User: What surface does this nanobody cover on its target, an antibiotic biosynthesis monooxygenase from Massilia?

Target: MARNTVRNPSDGVFRIDKFVVPAASLTAFVEQMRQIQAMFERLPGWRQKHLLTQYAGTGEFNVVTMVEWKTAAAMAVAQEIVQQQFTQEGIAPAQVLERLGVRSDRGFYIAA

Starting nanobody: EVQLVESGGGLVQPGGSLRLSCAASGRTGIPIFAAWYRQAPGKGRELVAGIYENGSTYYADSVKGRFTISRDNAKNTLYLQMNSLRPEDTAVYYCAAFYDDPEDDDETGSGAKKYWGQGTLVTVSS

Backbone model:
């Protein structure tokens, strides 16, 4: 693989979403996130995934999800498929977050 | 540069079958994902079926059991066998291919390249 102008191909890419979830919405939101991660389990190219809730500390985000993908292309394909599935189920993710009172922060990361 | 050329579209009666083909040229590697999309008039483009380089497949709920995606790596060709066609399958069908491109440090920063064909029309009507 090329080593001069690109990152190491063996390094994965990470999508990390952080959420501020009201207490009244927490159980419903976590179940929804579990269903989304179950969709990823059926797709090739993910390496690890975590659905985390805050147990301590003063940070503002009380739910965090992470998925590491083997490559950016694998992540892009997964995004296409999950988006298609939401459309087929009549789910508008932004409307769900608004209804539940959830704020979110989406980021994409690579190892330093 | 990858070029994708679809063929096999046409007019067919409900309940009929068609086989779409997509010939790829300009790159020797297998894409990490090759897929068929469709776009009906006035609607957005929909992922219909896809096949990963490891052979795993994806199908939209609306076509499961009726459509089969396959590929012939020797001919660099992707296929979509469409059986039990319905009027709602009427659309322009597009071939797409996703490649890893870790040298692509463009403004998107994606590291992925996606290519599209020009489309082939499928009309299902009495």
């Amino acid at each position: 693989m090329a080593r001069n102008t690109v990152r190491n191909p063996s390094d994965g890419v990470f999508r990390i979403d952080k959420f501020v979830v009201p207490a009244a919405s927490l159980t419903a939101f976590v179940e929804q996130m579990r269903q989304i991660q179950a969709m990823f389990e059926r797709l090739p190219g993910w390496r690890q995934k975590h659905l985390l809730t805050q147990y301590a500390g003063t940070g503002e985000f009380n739910v965090v999800t992470m998925v590491e993908w083997k490559t950016a292309a694998a992540m892009a394909v997964a995004q296409e498929i999950v988006q298609q599935q939401f459309t087929q189920e009549g789910i508008a993710p932004a409307q769900v977050l608004e209804r539940l009172g959830v704020r979110s922060d989406r980021g994409f990361y690579i190892a330093a | 540069e990858v070029q994708l050329v679809e063929s096999g579209g046409g007019l067919v009666q409900p309940g009929g079958s068609l086989r779409l083909s997509c010939a790829a040229s300009g790159r020797t590697g297998i894409p990490i994902f090759a897929a068929w999309y469709r776009q009906a008039p006035g609607k957005g483009r929909e992922l219909v079926a896809g096949i990963y380089e490891n052979g795993s497949t994806y199908y939209a709920d609306s076509v499961k059991g009726r459509f089969t995606i396959s590929r012939d790596n020797a001919k660099n060709t992707l296929y979509l066998q469409m059986n039990s066609l319905r009027p709602e399958d009427t659309a322009v069908y597009y071939c797409a291919a996703f490649y890893d491109d870790p040298e692509d440090d463009d403004e998107t920063g994606s590291g992925a390249k996606k290519y599209w064909g020009q489309g082939t029309l499928v009309t299902v009507s009495s």

Expert: Mainly one face of a helix, where the target presents nonpolar Ala73, Val77 and Ile81 beside polar Glu80, Gln84 and Gln88. Numbering is sequential along each chain and follows no antibody scheme. The structures and binding effects are all model predictions, so experiments might show something different.

User: What does Tyr52→Arg do in the binder's CDR2?

Expert: Tyr52 rests against the target's Pro44, Val77 and Ile81. The swap is computed to be strongly unfavorable. No reliable pose emerges, probably because this nonpolar patch cannot compensate for burying a charge.

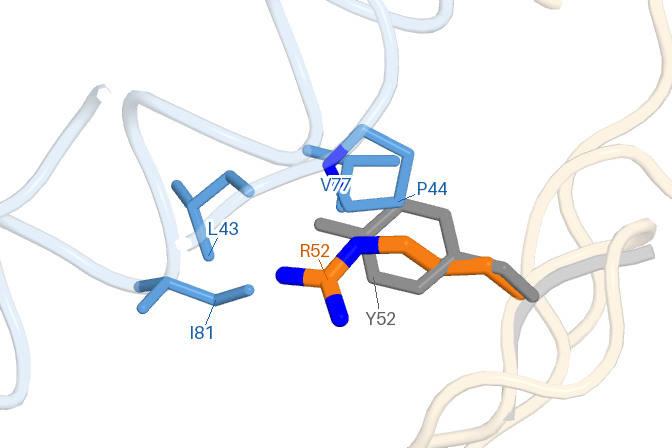
Tyr52→Arg overlaid on the earlier pose, with the old side chain gray, the new one orange, and target Leu43, Pro44, Val77 and Ile81 blue. Each close-up shows one of several predicted models, with close polar atoms joined by dashes; the text goes by what most predictions agree on, which may be fewer bonds.

User: And Asp104→Val, in CDR3?

Expert: Asp104 has no steady partner on the target. This swap is expected to help, and the mutant becomes the working design. Valine only grazes target Val6 and Ala72, but binder Gly111 gains a backbone hydrogen bond with Ala72, and packing on the helix grows. Removing the charge may let the loop settle closer.

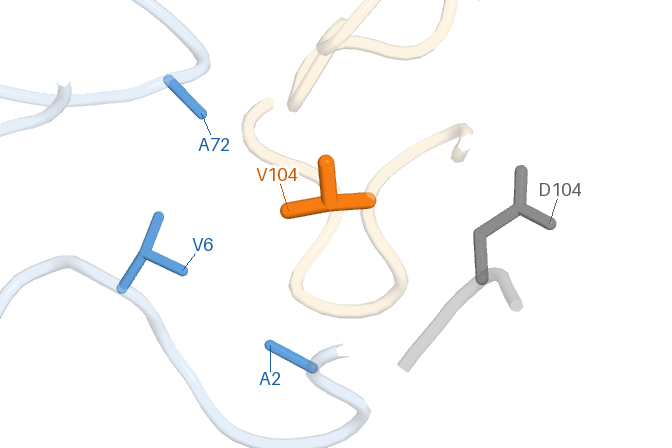
Asp104→Val near target Val6 and Ala72, with the old binder overlaid on the new pose.

User: What about Ser110→Tyr in the same loop?

Expert: Ser110 brushes target Ala72 and Ala76. Tyrosine is expected to hurt badly. It reaches target Arg3, but the backbone hydrogen bonds from binder Glu107 to target Arg106 and from Gly111 to Ala72 disappear. The ring may push the loop out of place.

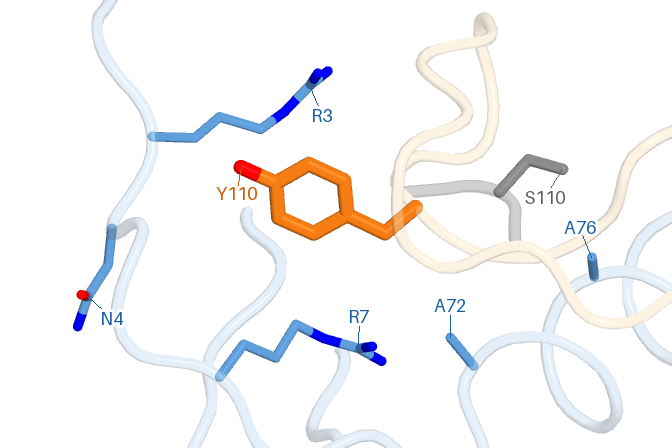
Ser110→Tyr with target Arg3, Ala72 and Ala76.

User: How does Glu107→Ile fare?

Expert: This CDR3 residue bonds to target Arg106 through its backbone. The change is computed to be highly unfavorable, leaving no trustworthy pose. Isoleucine has the same backbone groups, so that contact alone doesn't explain the result.

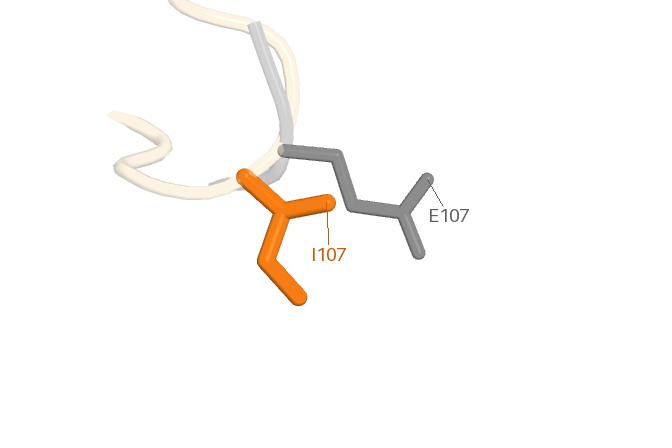
Glu107→Ile, with no target residue close enough to draw.

User: And nearby Gly109→Leu?

Expert: Gly109 lightly touches target Ala72, Met75 and Phe108. Leucine is expected to hurt a great deal. It packs against Phe108, but the binder loses its bond to Arg106 and some helix contacts. The loop may need glycine's small size or flexibility.

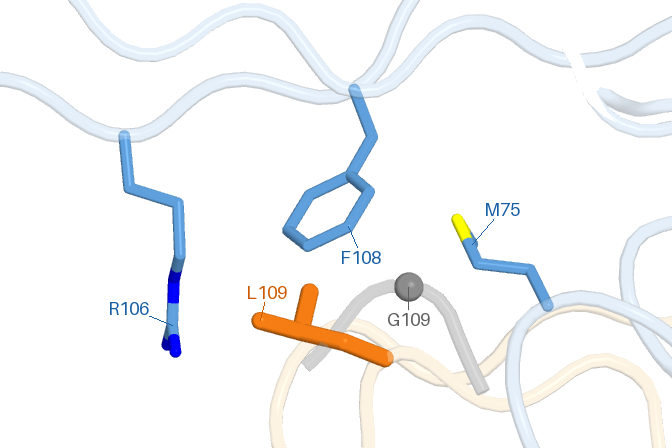
Gly109→Leu beside target Met75, Arg106 and Phe108.

User: What if Asn54→Phe and Gly111→Trp come together?

Expert: Asn54, in CDR2, skims target Pro44, while Gly111, in CDR3, makes the backbone bond with Ala72. The pair is computed to be strongly unfavorable. Phenylalanine finds no lasting contact, tryptophan lies against target Arg7 and Ala72, and binder Ile32, Phe33 and Tyr52 lose some helix packing. Added bulk may lever the binder away, though either swap could be responsible.

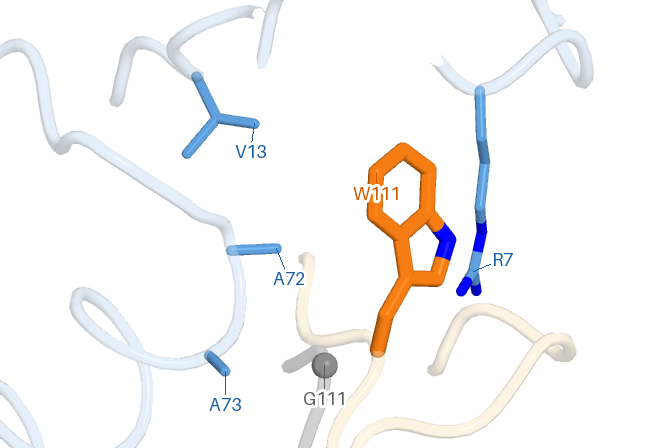
Gly111→Trp among target Arg7, Val13, Ala72 and Ala73.

User: What happens with Asp101→Ser?

Expert: Asp101, in CDR3, makes no consistent target contact. Serine is computed to be favorable and joins Val104 in the working design. It only grazes target Arg7, but the pose shifts, trading some helix packing for contacts from binder Asp100 to target Thr71 and the backbone of Ala72 and Ala73. Less charge crowding in this acidic loop may allow the rearrangement.

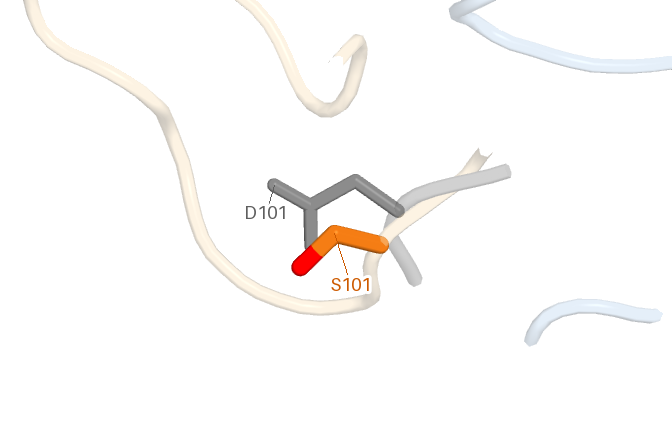
Asp101→Ser, with the old binder overlaid on the new pose and no target residue near enough to draw.

User: How about Phe98→Tyr with Ser110→Met?

Expert: In CDR3, Phe98 lies against target Val77 and Glu80, and Ser110 now brushes Ala72 and Met75. Predicted binding is about unchanged, so neither swap is kept. Tyrosine retains Val77 and hydrogen-bonds to Glu80, while methionine meets target Met75, Ala76 and Phe108. The new contacts may merely repay the cost of burying a hydroxyl and ordering a flexible side chain.

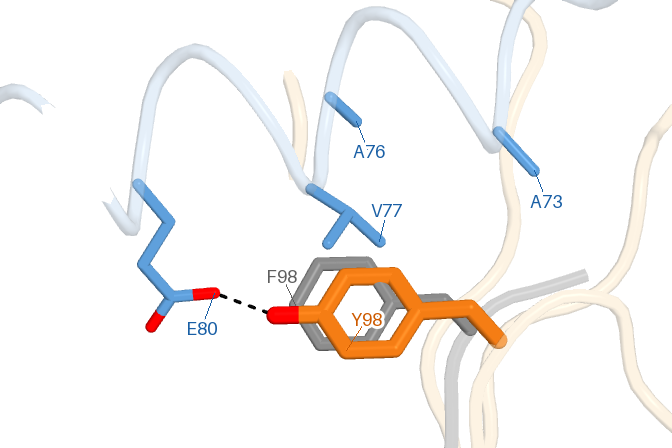
Phe98→Tyr facing target Ala73, Ala76, Val77 and Glu80.

User: And Phe33→Leu with Phe98→Trp?

Expert: Phe33, in CDR1, shares target Val77 with Phe98, which also touches Glu80. Together the swaps are expected to hurt severely. Those contacts survive, and leucine adds target Ile81, but binder Asp100 loses its hold on Thr71, Ala72 and Ala73. The reshaped pair may seat CDR3 differently, though their effects can't be separated.

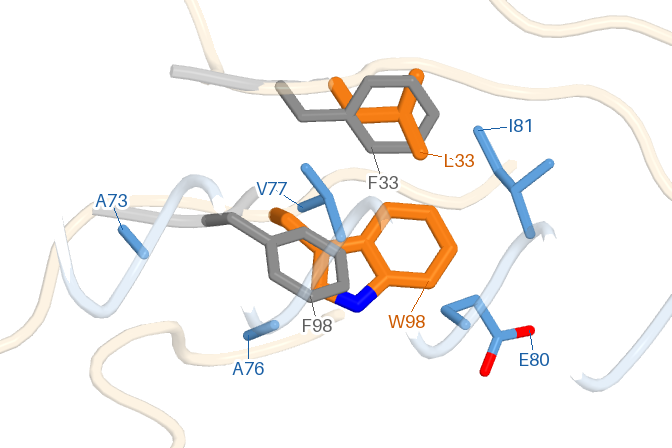
Phe98→Trp and Phe33→Leu by target Val77, Glu80 and Ile81.

User: What does Asp106→Ser do?

Expert: Asp106, in CDR3, has no stable target contact. The swap is computed to be roughly neutral and is not carried forward. Serine finds no partner either, which probably explains why little changes.

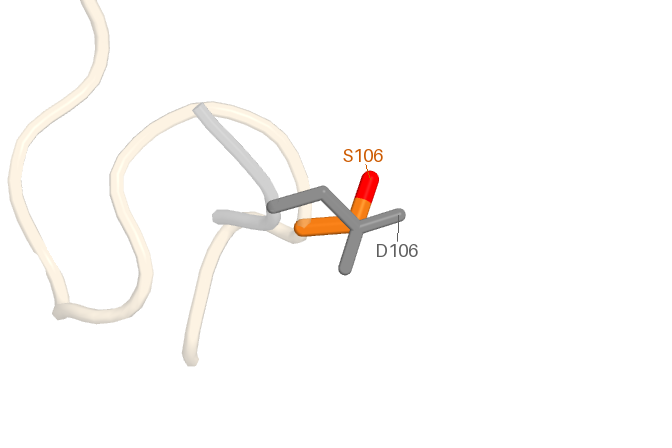
Asp106→Ser, with no target residue within drawing range.

User: And Tyr58→Lys, in CDR2?

Expert: Tyr58 leans on target Ile81. This mutant is computed to be very unfavorable. Lysine reaches target Leu43 and Ile81, but the pose moves, and binder Asp100 loses contacts including a salt bridge to target Arg7. A flexible, charged chain likely substitutes poorly for a ring on this nonpolar surface.

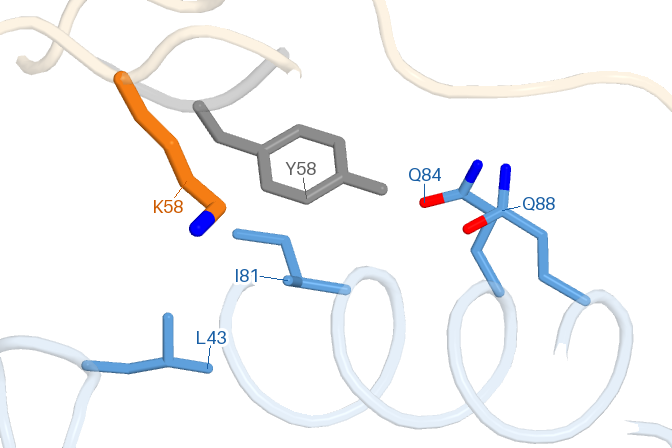
Tyr58→Lys with target Leu43, Ile81, Gln84 and Gln88.

User: What about Asp100→Leu?

Expert: From CDR3, Asp100 pairs with target Arg7, touches Thr71 and hydrogen-bonds to the backbone of Ala72 and Ala73. Replacing it is expected to hurt. The pose shifts and leucine only skims Ala73, though helix packing grows elsewhere. A carboxylate suits the exposed backbone amides at a helix's start, and losing that match is the likely cost.

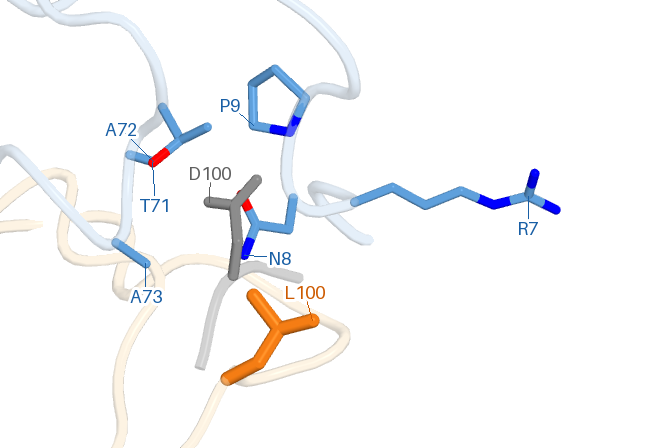
Asp100→Leu near target Arg7, Thr71, Ala72 and Ala73.

User: How do Phe98→Leu and Gly109→Ile do together?

Expert: Phe98 covers target Val77 and Glu80, while Gly109 now lacks a steady contact. The combination is computed to be unfavorable. Leucine sits against target Ala73 instead, isoleucine brushes Met75 and Gln79, and binder Asp100 loses its bond to Ala72. The missing ring, a stiffer loop or both could account for it.

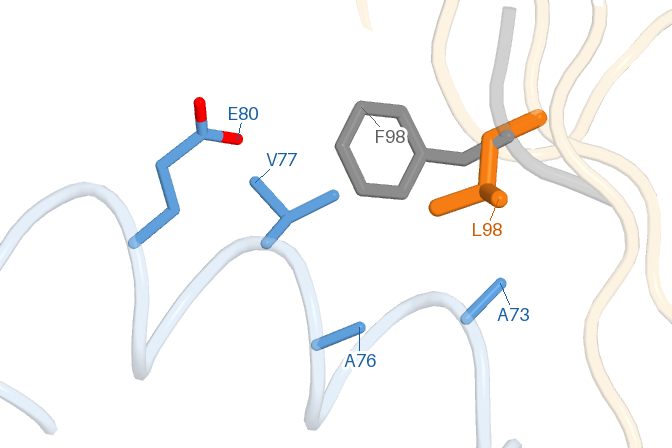
Phe98→Leu opposite target Ala73, Ala76, Val77 and Glu80.

User: And Tyr58→Thr?

Expert: The tyrosine still rests on target Ile81. Threonine is expected to hurt. It scarcely reaches Ile81, and the pose shifts, pulling binder Asp100 from target Arg7, Thr71 and Ala72. Together with the lysine mutant, this suggests that the broad ring helps seat the binder.

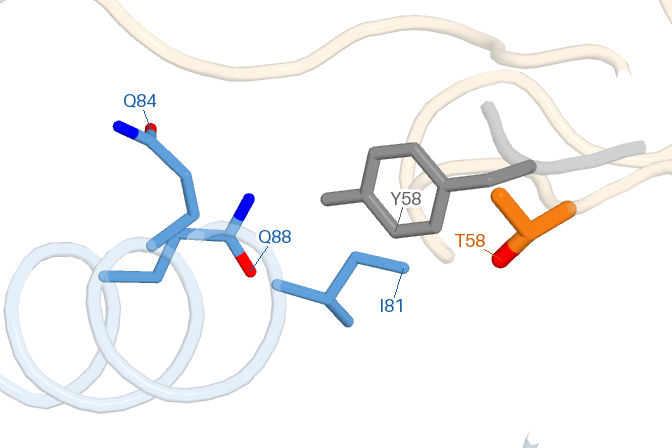
Tyr58→Thr beside target Ile81, Gln84 and Gln88.

User: What about Tyr52→Phe with Asp106→Ile?

Expert: Tyr52 now touches target Pro44 and Val77, and Asp106 remains without a partner. The pair is computed to be favorable, and both enter the working design. Phenylalanine contacts target Leu43, Pro44, Val77 and Ile81. Isoleucine lies along target Arg3 through Val6 and makes a backbone hydrogen bond with Asn4. The pose shifts, adding helix packing while binder Asp100 gives up Arg7, Thr71 and Ala72. Better nonpolar burial plausibly outweighs that loss, but neither swap can be credited alone.

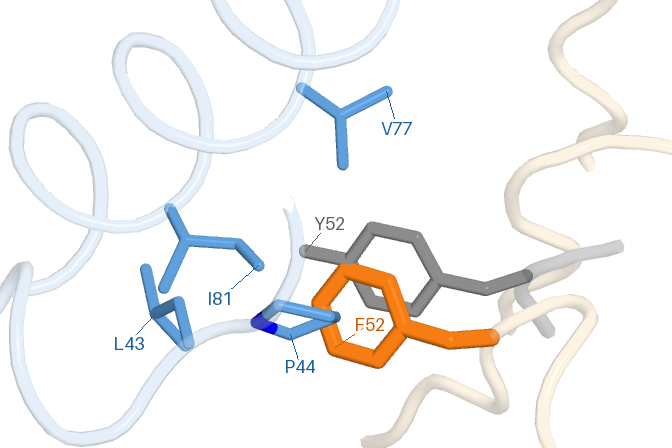
Tyr52→Phe among target Leu43, Pro44, Val77 and Ile81.

User: And Ser101→Thr with Ser110→Leu?

Expert: Ser101 now bonds through its backbone to target Asn8, and Ser110 grazes Ala72 and Ala76. These swaps are expected to hurt. Threonine keeps the Asn8 bond and leucine packs against target Ala76 and Gln79, but the binder's backbone bonds to Arg106 and Ala72 vanish. That echoes Ser110→Tyr and may reflect a displaced loop, though threonine could contribute.

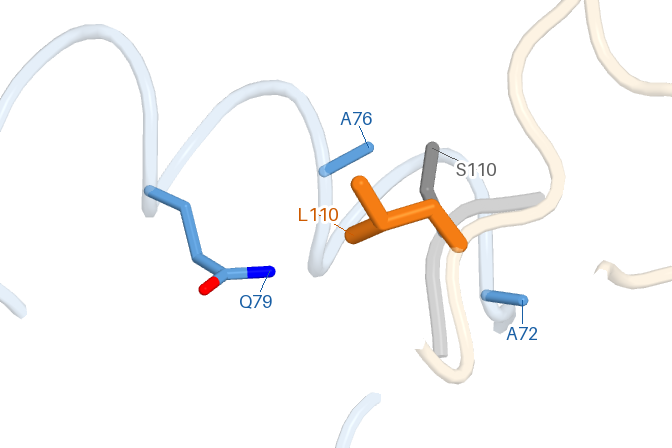
Ser110→Leu near target Ala72, Ala76 and Gln79.

User: Which design comes out best overall?

Expert: The one carrying Tyr52→Phe, Asp101→Ser, Asp104→Val and Asp106→Ile. It is computed to be far more favorable than the start, with a confidently modelled interface.

Its sequence: EVQLVESGGGLVQPGGSLRLSCAASGRTGIPIFAAWYRQAPGKGRELVAGIFENGSTYYADSVKGRFTISRDNAKNTLYLQMNSLRPEDTAVYYCAAFYDSPEVDIETGSGAKKYWGQGTLVTVSS

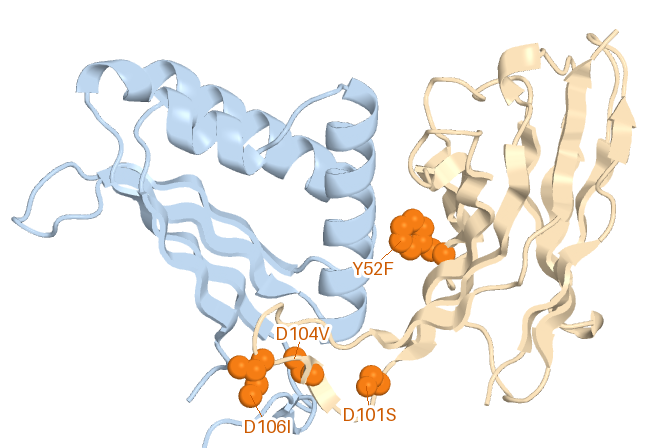
The whole final complex, with the target pale blue, the binder pale orange and side chains that differ from the start as orange spheres.

User: So what does this target want from a binder?

Expert: The predictions favor a nonpolar, largely aromatic cover over target Val77 and Ile81, supplied by binder Ile32, Phe33, Phe52, Tyr58 and Phe98. At its edge, framework Tyr37 hydrogen-bonds to target Glu80, and the backbone of binder Leu47 bonds to Gln84 and Gln88.

They also favor a less acidic CDR3 running along the target's N-terminal stretch, with small Ser101 and nonpolar Val104 and Ile106. The loop's backbone bonds to target Asn4, Val6, Asn8, Ala72 and Arg106, so its shape probably matters greatly. Binder Asp100 is preferred over leucine in the pose where it caps the helix, though that role fades in the final complex.

The predictions argue against positive charge at binder positions 52 and 58, a short side chain at 58, isoleucine at 107 and bulk at Gly109. Position 110 fares badly with tyrosine, although methionine is tolerated in a double mutant. Extra side-chain contacts tend not to pay when the loop's backbone bonds are lost.